# Mutating a nanobody against a Spongiibacter NifU family protein

The surface this nanobody covered on its target, a NifU family protein from Spongiibacter, ran from a helical face across a loop to the turn beside a strand. It mixed hydrophobic side chains with charged ones. All structures and outcomes here were computed, and none has been tested at the bench.

Target sequence: MNTVSPTMNLDEAIDGLLAQMLDWQTEQRDLALALKTAVEDFHSEALRRFLSCLYQDPGAQDALRRAIADPMVYAVLRQHNLLKPSLEEQVLMALDEARPALMQHGGNIELVAVSPDKDVTLRLLGACDGCGSSHITMKNGVEQILRDRCQWLRHISVEAPSAAVAPATPVSIISPFEGGGGP

Starting nanobody: QVQLVESGGGVVQPGRSLRLSCAASGSIFIIESMGWYRQAPGKQRELVASIFSRSGTTNYADSVKGRFTISRDNSKNTMYLQMNSLKPEDTAVYYCYAIPTGLDIPGAPDDDTYWGQGTQVTVSS

Predicted starting complex, target first:
Amino acid sequence: MNTVSPTMNLDEAIDGLLAQMLDWQTEQRDLALALKTAVEDFHSEALRRFLSCLYQDPGAQDALRRAIADPMVYAVLRQHNLLKPSLEEQVLMALDEARPALMQHGGNIELVAVSPDKDVTLRLLGACDGCGSSHITMKNGVEQILRDRCQWLRHISVEAPSAAVAPATPVSIISPFEGGGGP
Amino acid sequence: QVQLVESGGGVVQPGRSLRLSCAASGSIFIIESMGWYRQAPGKQRELVASIFSRSGTTNYADSVKGRFTISRDNSKNTMYLQMNSLKPEDTAVYYCYAIPTGLDIPGAPDDDTYWGQGTQVTVSS
């Protein structure tokens, strides 16, 4: 048995084949991609029906929970959109989208909490001293991406970074530096 | 239908402990996160503690940190709140909640939060 993750090896093989197809003539490449999509859609529908049968059986619920906990199963179900990302994962994905722009300005951001009321608490890390407008710009840009990707959000609050001379006032109505998140 | 049933509430003296339980029953579902809110008379409800099933990440209100501990038994779909060093300010109706997994299949519960009926905790001399 290989010591390398089966999911990683299978993904790399698929990526390698896709990369080879990029050099093909357009008609051949498009047909191959259409076949790949058709096969994926066929398996996705079969998996959906399989999960639906298991979900309806009370005796299968524990087995389903264990199956979803397996990293390979989880990854495949996510790839087929049969298991939605958690609210936390959705926020993290949106933050990753915003992160390059933040890092160009010497900043970063992390997720503190996602509440069941769909409030999100963030913490800004790093910041340009004396650049109050950069805090406002970063916060507005991050909020826009979060609102675009996580349309379920209600309130977004941002904890201020460590105490600094004359930082910009956070947009959030929640006090910075409070530990433990939660409204 | 999904039902959350709280138990373990009661009347205790200050400084004592209680352990709340929240058991999920009814339709088959996979729970992603669970937690506790409380509501004292005349006040808005507030988050007490939460736990995410996959990461094990926990969150606590500042007013209960160090005194309360949330835990979960994934095999039983049951969540617990150990409440130590109880104060009169902890008097409230405690509600458990659950957010089911985001399975995108027919018959799966939606992503809405499910709430229990509540259990009274009273801390008084």

Residues are numbered sequentially along each chain, without an antibody numbering scheme. Every mutation was in the binder, and each step built on the running best, initially the starting design.

Step 1. Glu32 to Asp in CDR1, with Gly102 to Pro in CDR3, gave a far better predicted binder. The pose shifted, and the shorter Asp32 hydrogen-bonded to the target backbone at Leu87 and Glu88, despite the latter's like charge. Pro102 kept glycine's backbone hydrogen bond with target Lys84 and added packing, perhaps also stiffening the loop. Both mutations were carried forward.

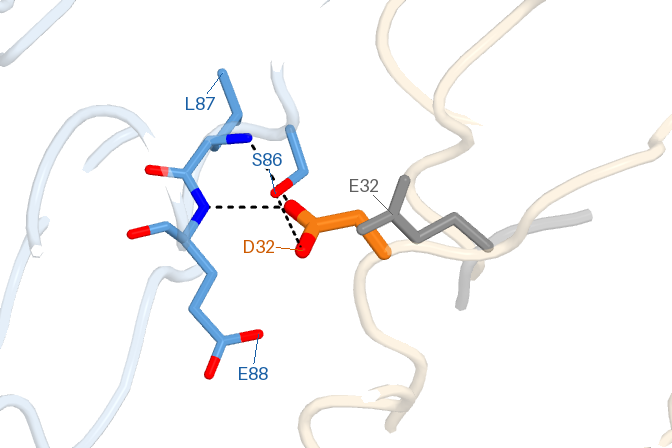
Glu32 to Asp beside target Ser86, Leu87 and Glu88, with the old side chain gray, the new one orange and target residues blue. These views use one predicted model apiece and draw its polar contacts as dashes; the text goes by what most predictions agree on, which may be fewer bonds.

Step 2. With Asp32 to Asn and Thr113 to Val, the modelled complex formed less favorably than the running best. Asn32 removed the like-charge pairing but traded the backbone hydrogen bonds for bonds to target Ser86 and Glu88, and the pose moved. Val113 lay against target Pro116 as threonine had. The backbone bonds may have been worth more than the charge relief.

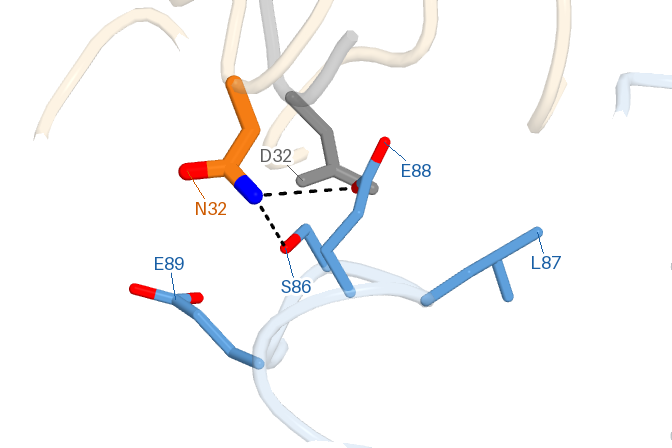
Asp32 to Asn, with target Ser86, Leu87, Glu88 and Glu89.

Step 3. With Ser27 to Asn and Tyr97 to Lys, predicted binding weakened. Asn27 exchanged packing on target Tyr55 for a hydrogen bond to Gln61. Lys97 stayed against target Pro116 and added a salt bridge to Asp117, which perhaps could not replace an aromatic ring resting on proline.

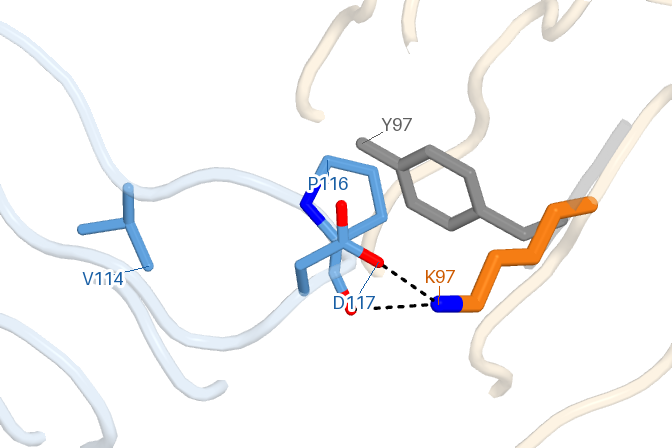
Tyr97 to Lys, with target Val114, Pro116 and Asp117.

Step 4. Changing Ser27 to Arg, Tyr97 to His and Asp110 to Tyr decreased the predicted affinity. Arg27 only grazed target Tyr55, where serine had packed, and His97 remained on Pro116. Tyr110 brushed target Lys84, where aspartate had made no steady contact. The two larger side chains apparently found little to hold.

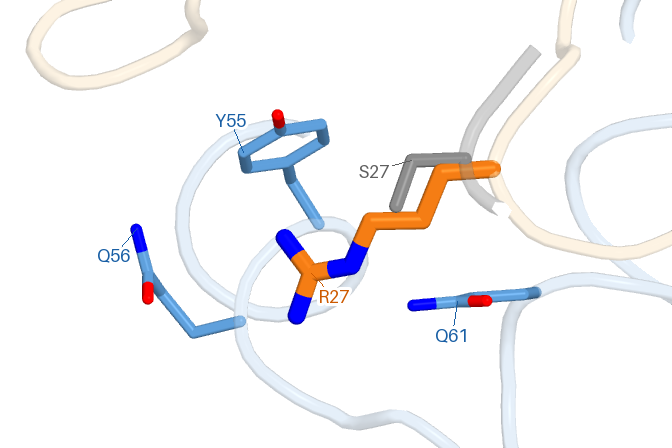
Ser27 to Arg, with target Tyr55, Gln56 and Gln61.

Step 5. The variant with Phe52 to Leu, Asp104 to Arg and Ala108 to Val was a better predicted binder and became the running best. Leu52 in CDR2 covered target Leu111 and Val112, giving up phenylalanine's contacts with Ala113 and Val114. Arg104 kept its backbone bond with target Leu82 and extended its packing along Asn81 to Lys84, while Val108 stayed on Tyr55. Binder Arg54 also gained a salt bridge with target Glu89. No single mutation could be credited.

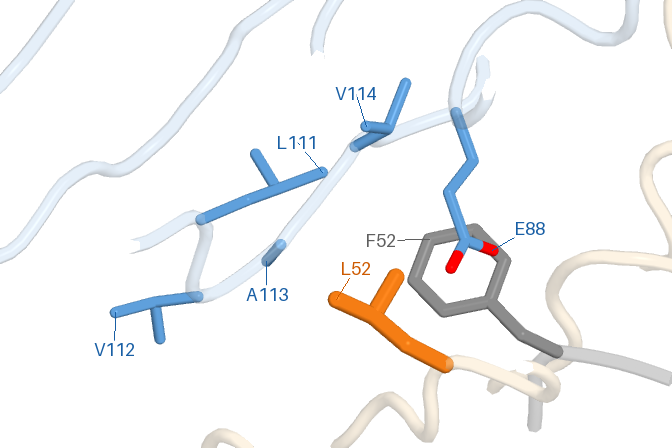
Phe52 to Leu, with target Glu88 and Leu111 through Val114.

Step 6. With Phe29 to Leu, Ile30 to Met and Pro102 to Gln, modelled binding was about as favorable as before, and the running best stayed. Leu29 still met target Tyr55 and Leu64, and Met30 kept Ile68 and Tyr74. Gln102 lost its packing on target Lys84 but retained the backbone bond, suggesting some freedom in these side chains.

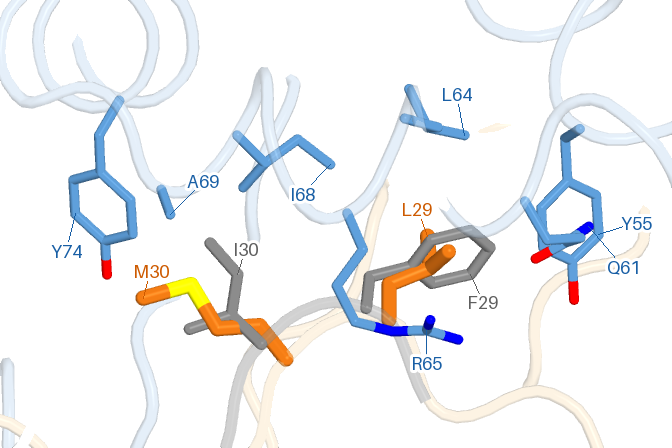
Phe29 to Leu and Ile30 to Met, with target residues including Tyr55, Leu64, Ile68 and Tyr74.

Step 7. With Ile30 to Met, Thr57 to Lys and Gly107 to Gln, computed binding weakened. Met30 additionally reached target Leu83, Lys57 traded packing on Val112 for a salt bridge to Glu110, and Gln107 swapped a backbone bond to Tyr55 for contacts around Ser52. The pose shifted and binder Leu103 and Arg104 came off target Leu83, possibly outweighing those gains.

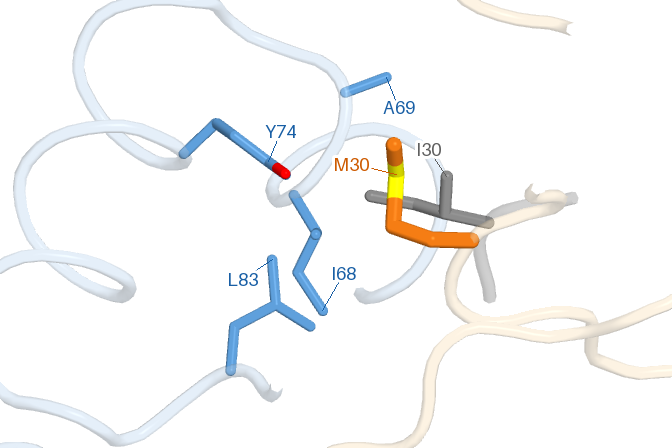
Ile30 to Met, with target Ile68, Ala69, Tyr74 and Leu83.

Step 8. Mutating Arg104 to Asp and Pro106 to Ser lowered the predicted affinity. Asp104 touched only target Lys84, losing arginine's broad packing and the backbone bond with Leu82. Ser106 made no steady contact, though proline had made little. The long side chain at 104 seemed useful, but losing proline's rigidity could also have mattered.

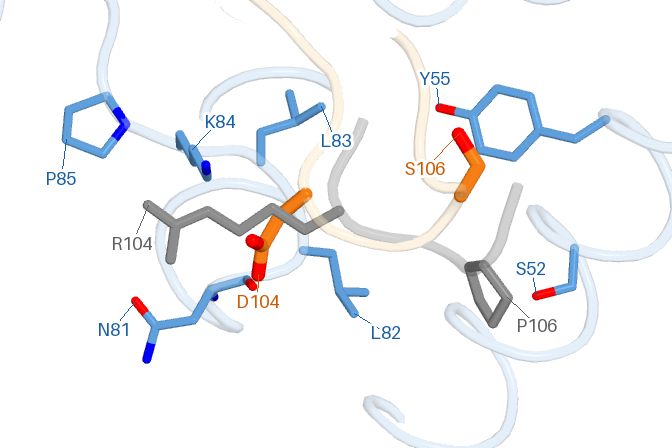
Arg104 to Asp and Pro106 to Ser, with target Ser52, Tyr55 and Asn81 through Pro85.

Step 9. Thr101 to Ile alone made a better predicted binder and was kept. Threonine had packed against target Tyr74 and Leu83, whereas isoleucine lay on Leu83 and Ser86. A more hydrophobic side chain, still branched near the backbone, probably suited this spot. Binder Ser55 also gained hydrogen bonds to target Glu88.

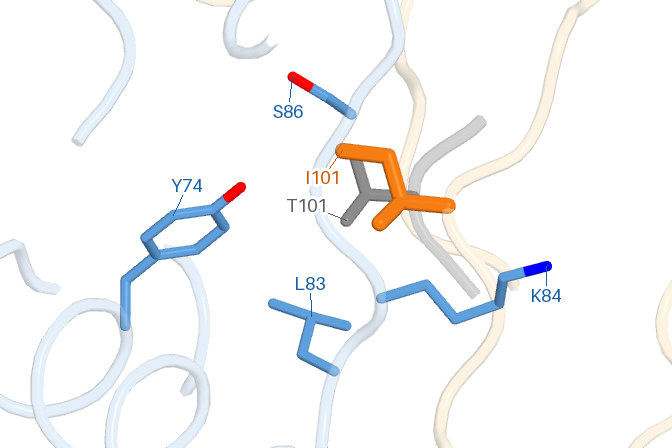
Thr101 to Ile, with target Tyr74, Leu83, Lys84 and Ser86.

Step 10. In the modelled complex, the Asp112 to Tyr variant bound less favorably than the running best. Aspartate had formed a salt bridge with target Lys118, while tyrosine found no steady partner. Losing that charge pair was the likely cost.

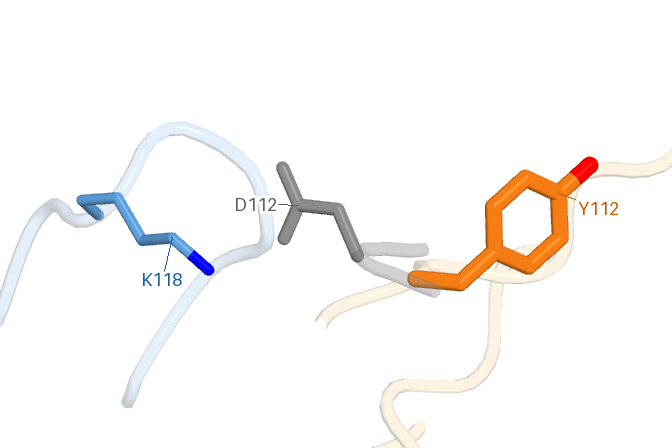
Asp112 to Tyr, with target Lys118.

Step 11. With Thr57 to Arg and Pro106 to Ser, predicted binding fell. Arg57 kept threonine's packing on target Val112 and formed a salt bridge with Glu110, but sat near the like-charged Arg123. Ser106 lost proline's faint contacts. Either repulsion or a looser loop could have been responsible.

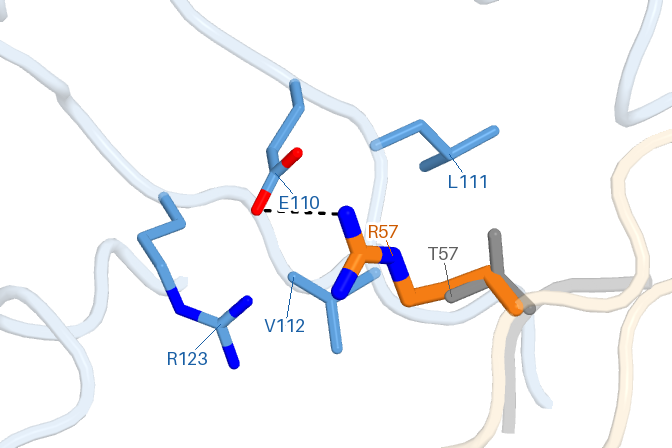
Thr57 to Arg, with target Glu110, Leu111, Val112 and Arg123.

Step 12. Changing Asn59 to Arg and Thr113 to Val decreased the computed affinity. Both kept their target partners, Val112 and Ala113 for the first and Pro116 for the second. However, the pose shifted and binder Asp32 lost its bonds to the target backbone, which may explain the drop.

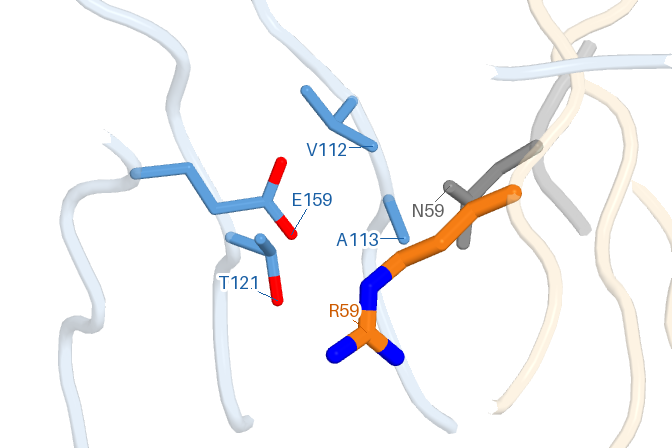
Asn59 to Arg, with target Val112, Ala113, Thr121 and Glu159.

Step 13. The variant with Ile101 to Ser and Asp112 to Glu was a worse predicted binder than the running best. Glu112 preserved the salt bridge with target Lys118. Ser101 gave up packing on target Leu83 and Ser86 for a hydrogen bond to the Lys84 backbone, and binder Asp32 again lost its backbone bonds. Position 101 was the likelier cause.

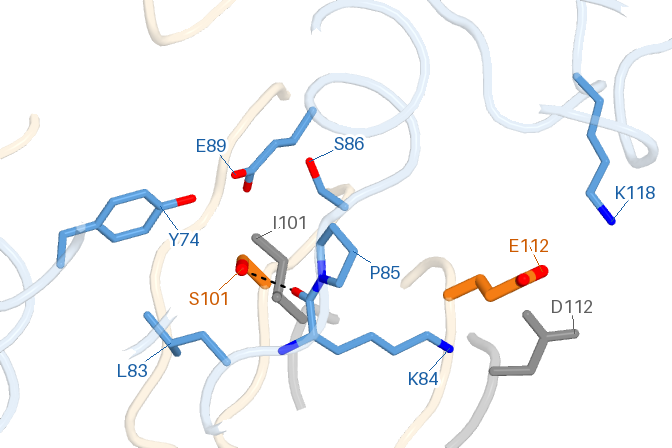
Ile101 to Ser and Asp112 to Glu, with target residues including Leu83, Lys84, Ser86 and Lys118.

Step 14. With Ser53 to Ile, Ser55 to Gly and Asp110 to Glu, the model bound less favorably. Ile53, like serine, only skimmed target Glu88. Gly55 lost the hydrogen bonds to Glu88, and Glu110 lost the salt bridge that aspartate had by then formed with target Lys84. Both losses plausibly contributed.

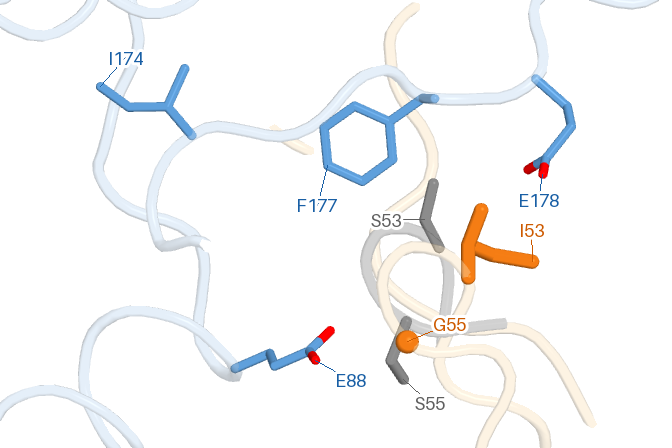
Ser55 to Gly and Ser53 to Ile, with target Glu88, Ile174, Phe177 and Glu178.

Step 15. With Ser33 to Met, predicted binding weakened sharply. Serine had hydrogen-bonded to the backbone of target Val114. Methionine only packed there, and binder Leu52 lost contact with target Ala113 and Val114. The site appeared to need a small polar side chain.

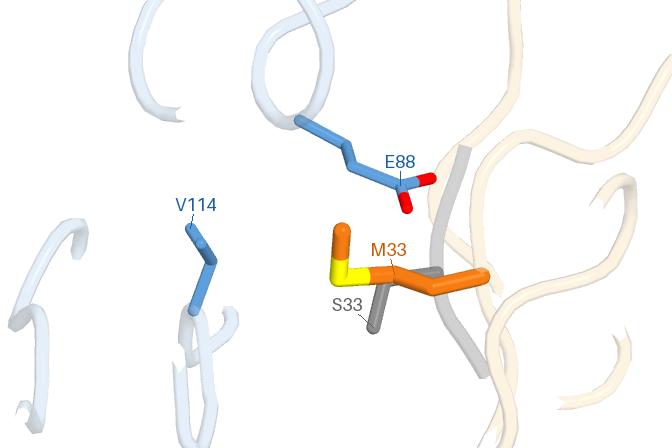
Ser33 to Met, with target Glu88 and Val114.

Step 16. Ile101 to Leu greatly decreased the predicted affinity. Leucine kept isoleucine's target partners and added Tyr74, Lys84 and Pro85, yet binder Leu103 came off target Leu83 and binder Asp32 off Leu87. Since threonine and isoleucine both did better, branching next to the backbone may have mattered more than hydrophobicity alone.

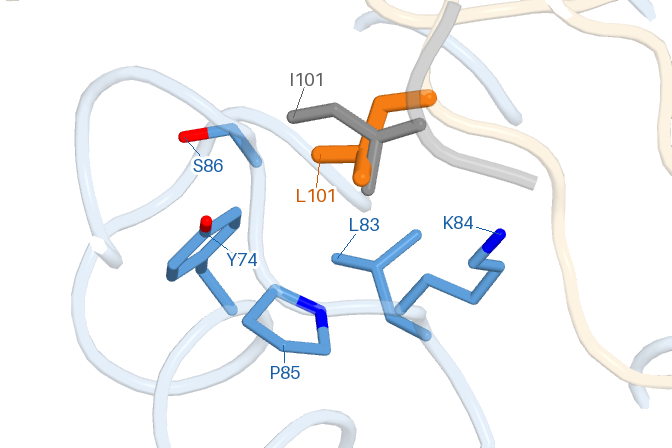
Ile101 to Leu, with target Tyr74 and Leu83 through Ser86.

Step 17. Combining Ser33 to Phe, Ser55 to Gln and Gly56 to Arg gave a worse predicted binder. The pose shifted, and none of the new side chains held a steady contact. The serines' hydrogen bonds to target Val114 and Glu88 disappeared, suggesting that bulk fitted poorly here.

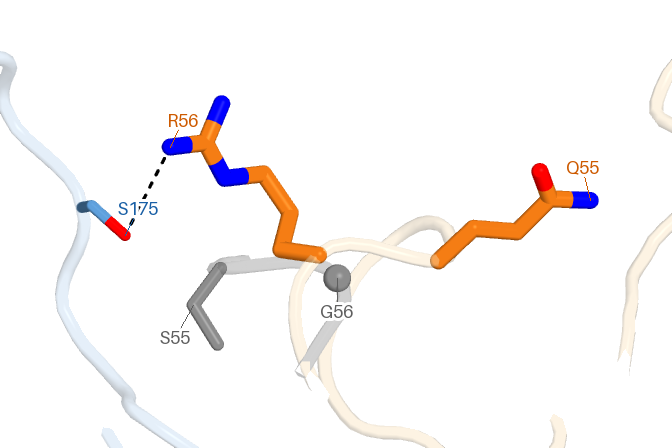
Ser55 to Gln and Gly56 to Arg near target Ser175, with the old binder laid onto the new pose.

The best design came from step 9 and carried Glu32 to Asp, Phe52 to Leu, Thr101 to Ile, Gly102 to Pro, Asp104 to Arg and Ala108 to Val. It was predicted to bind far better than the start, with a confidently modelled interface.

Final nanobody: QVQLVESGGGVVQPGRSLRLSCAASGSIFIIDSMGWYRQAPGKQRELVASILSRSGTTNYADSVKGRFTISRDNSKNTMYLQMNSLKPEDTAVYYCYAIPIPLRIPGVPDDDTYWGQGTQVTVSS

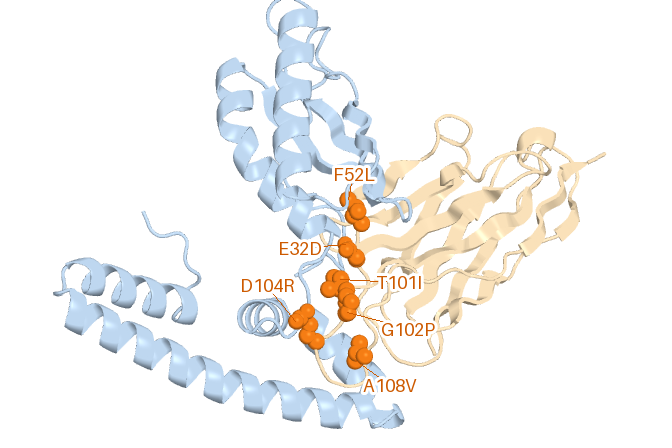
The final complex, with the target pale blue, the binder pale orange and side chains that differ from the start as orange spheres.

The predictions favored hydrophobic cover on the target's helical face, with binder Ile28, Ile105 and Val108 on Tyr55, and Ile30 and Leu103 on Ile68. Along the target's Asn81 to Ser86 stretch, they favored Ile101's branched shape and backbone hydrogen bonds from Pro102 and Arg104. Short polar side chains suited binder positions 32, 33 and 55, bonding to target Leu87, Glu88 and Val114. Binder Leu52 covered the target strand, Tyr97 rested on Pro116, and Asp110 and Asp112 paired with target Lys84 and Lys118.

The clearest things to avoid, each tested alone, were methionine at binder position 33, leucine at 101 and tyrosine at 112. Variants with new positive charges at 27, 57, 59 or 97 also fared worse in the predictions, even when they gained a salt bridge, although those always carried other mutations too.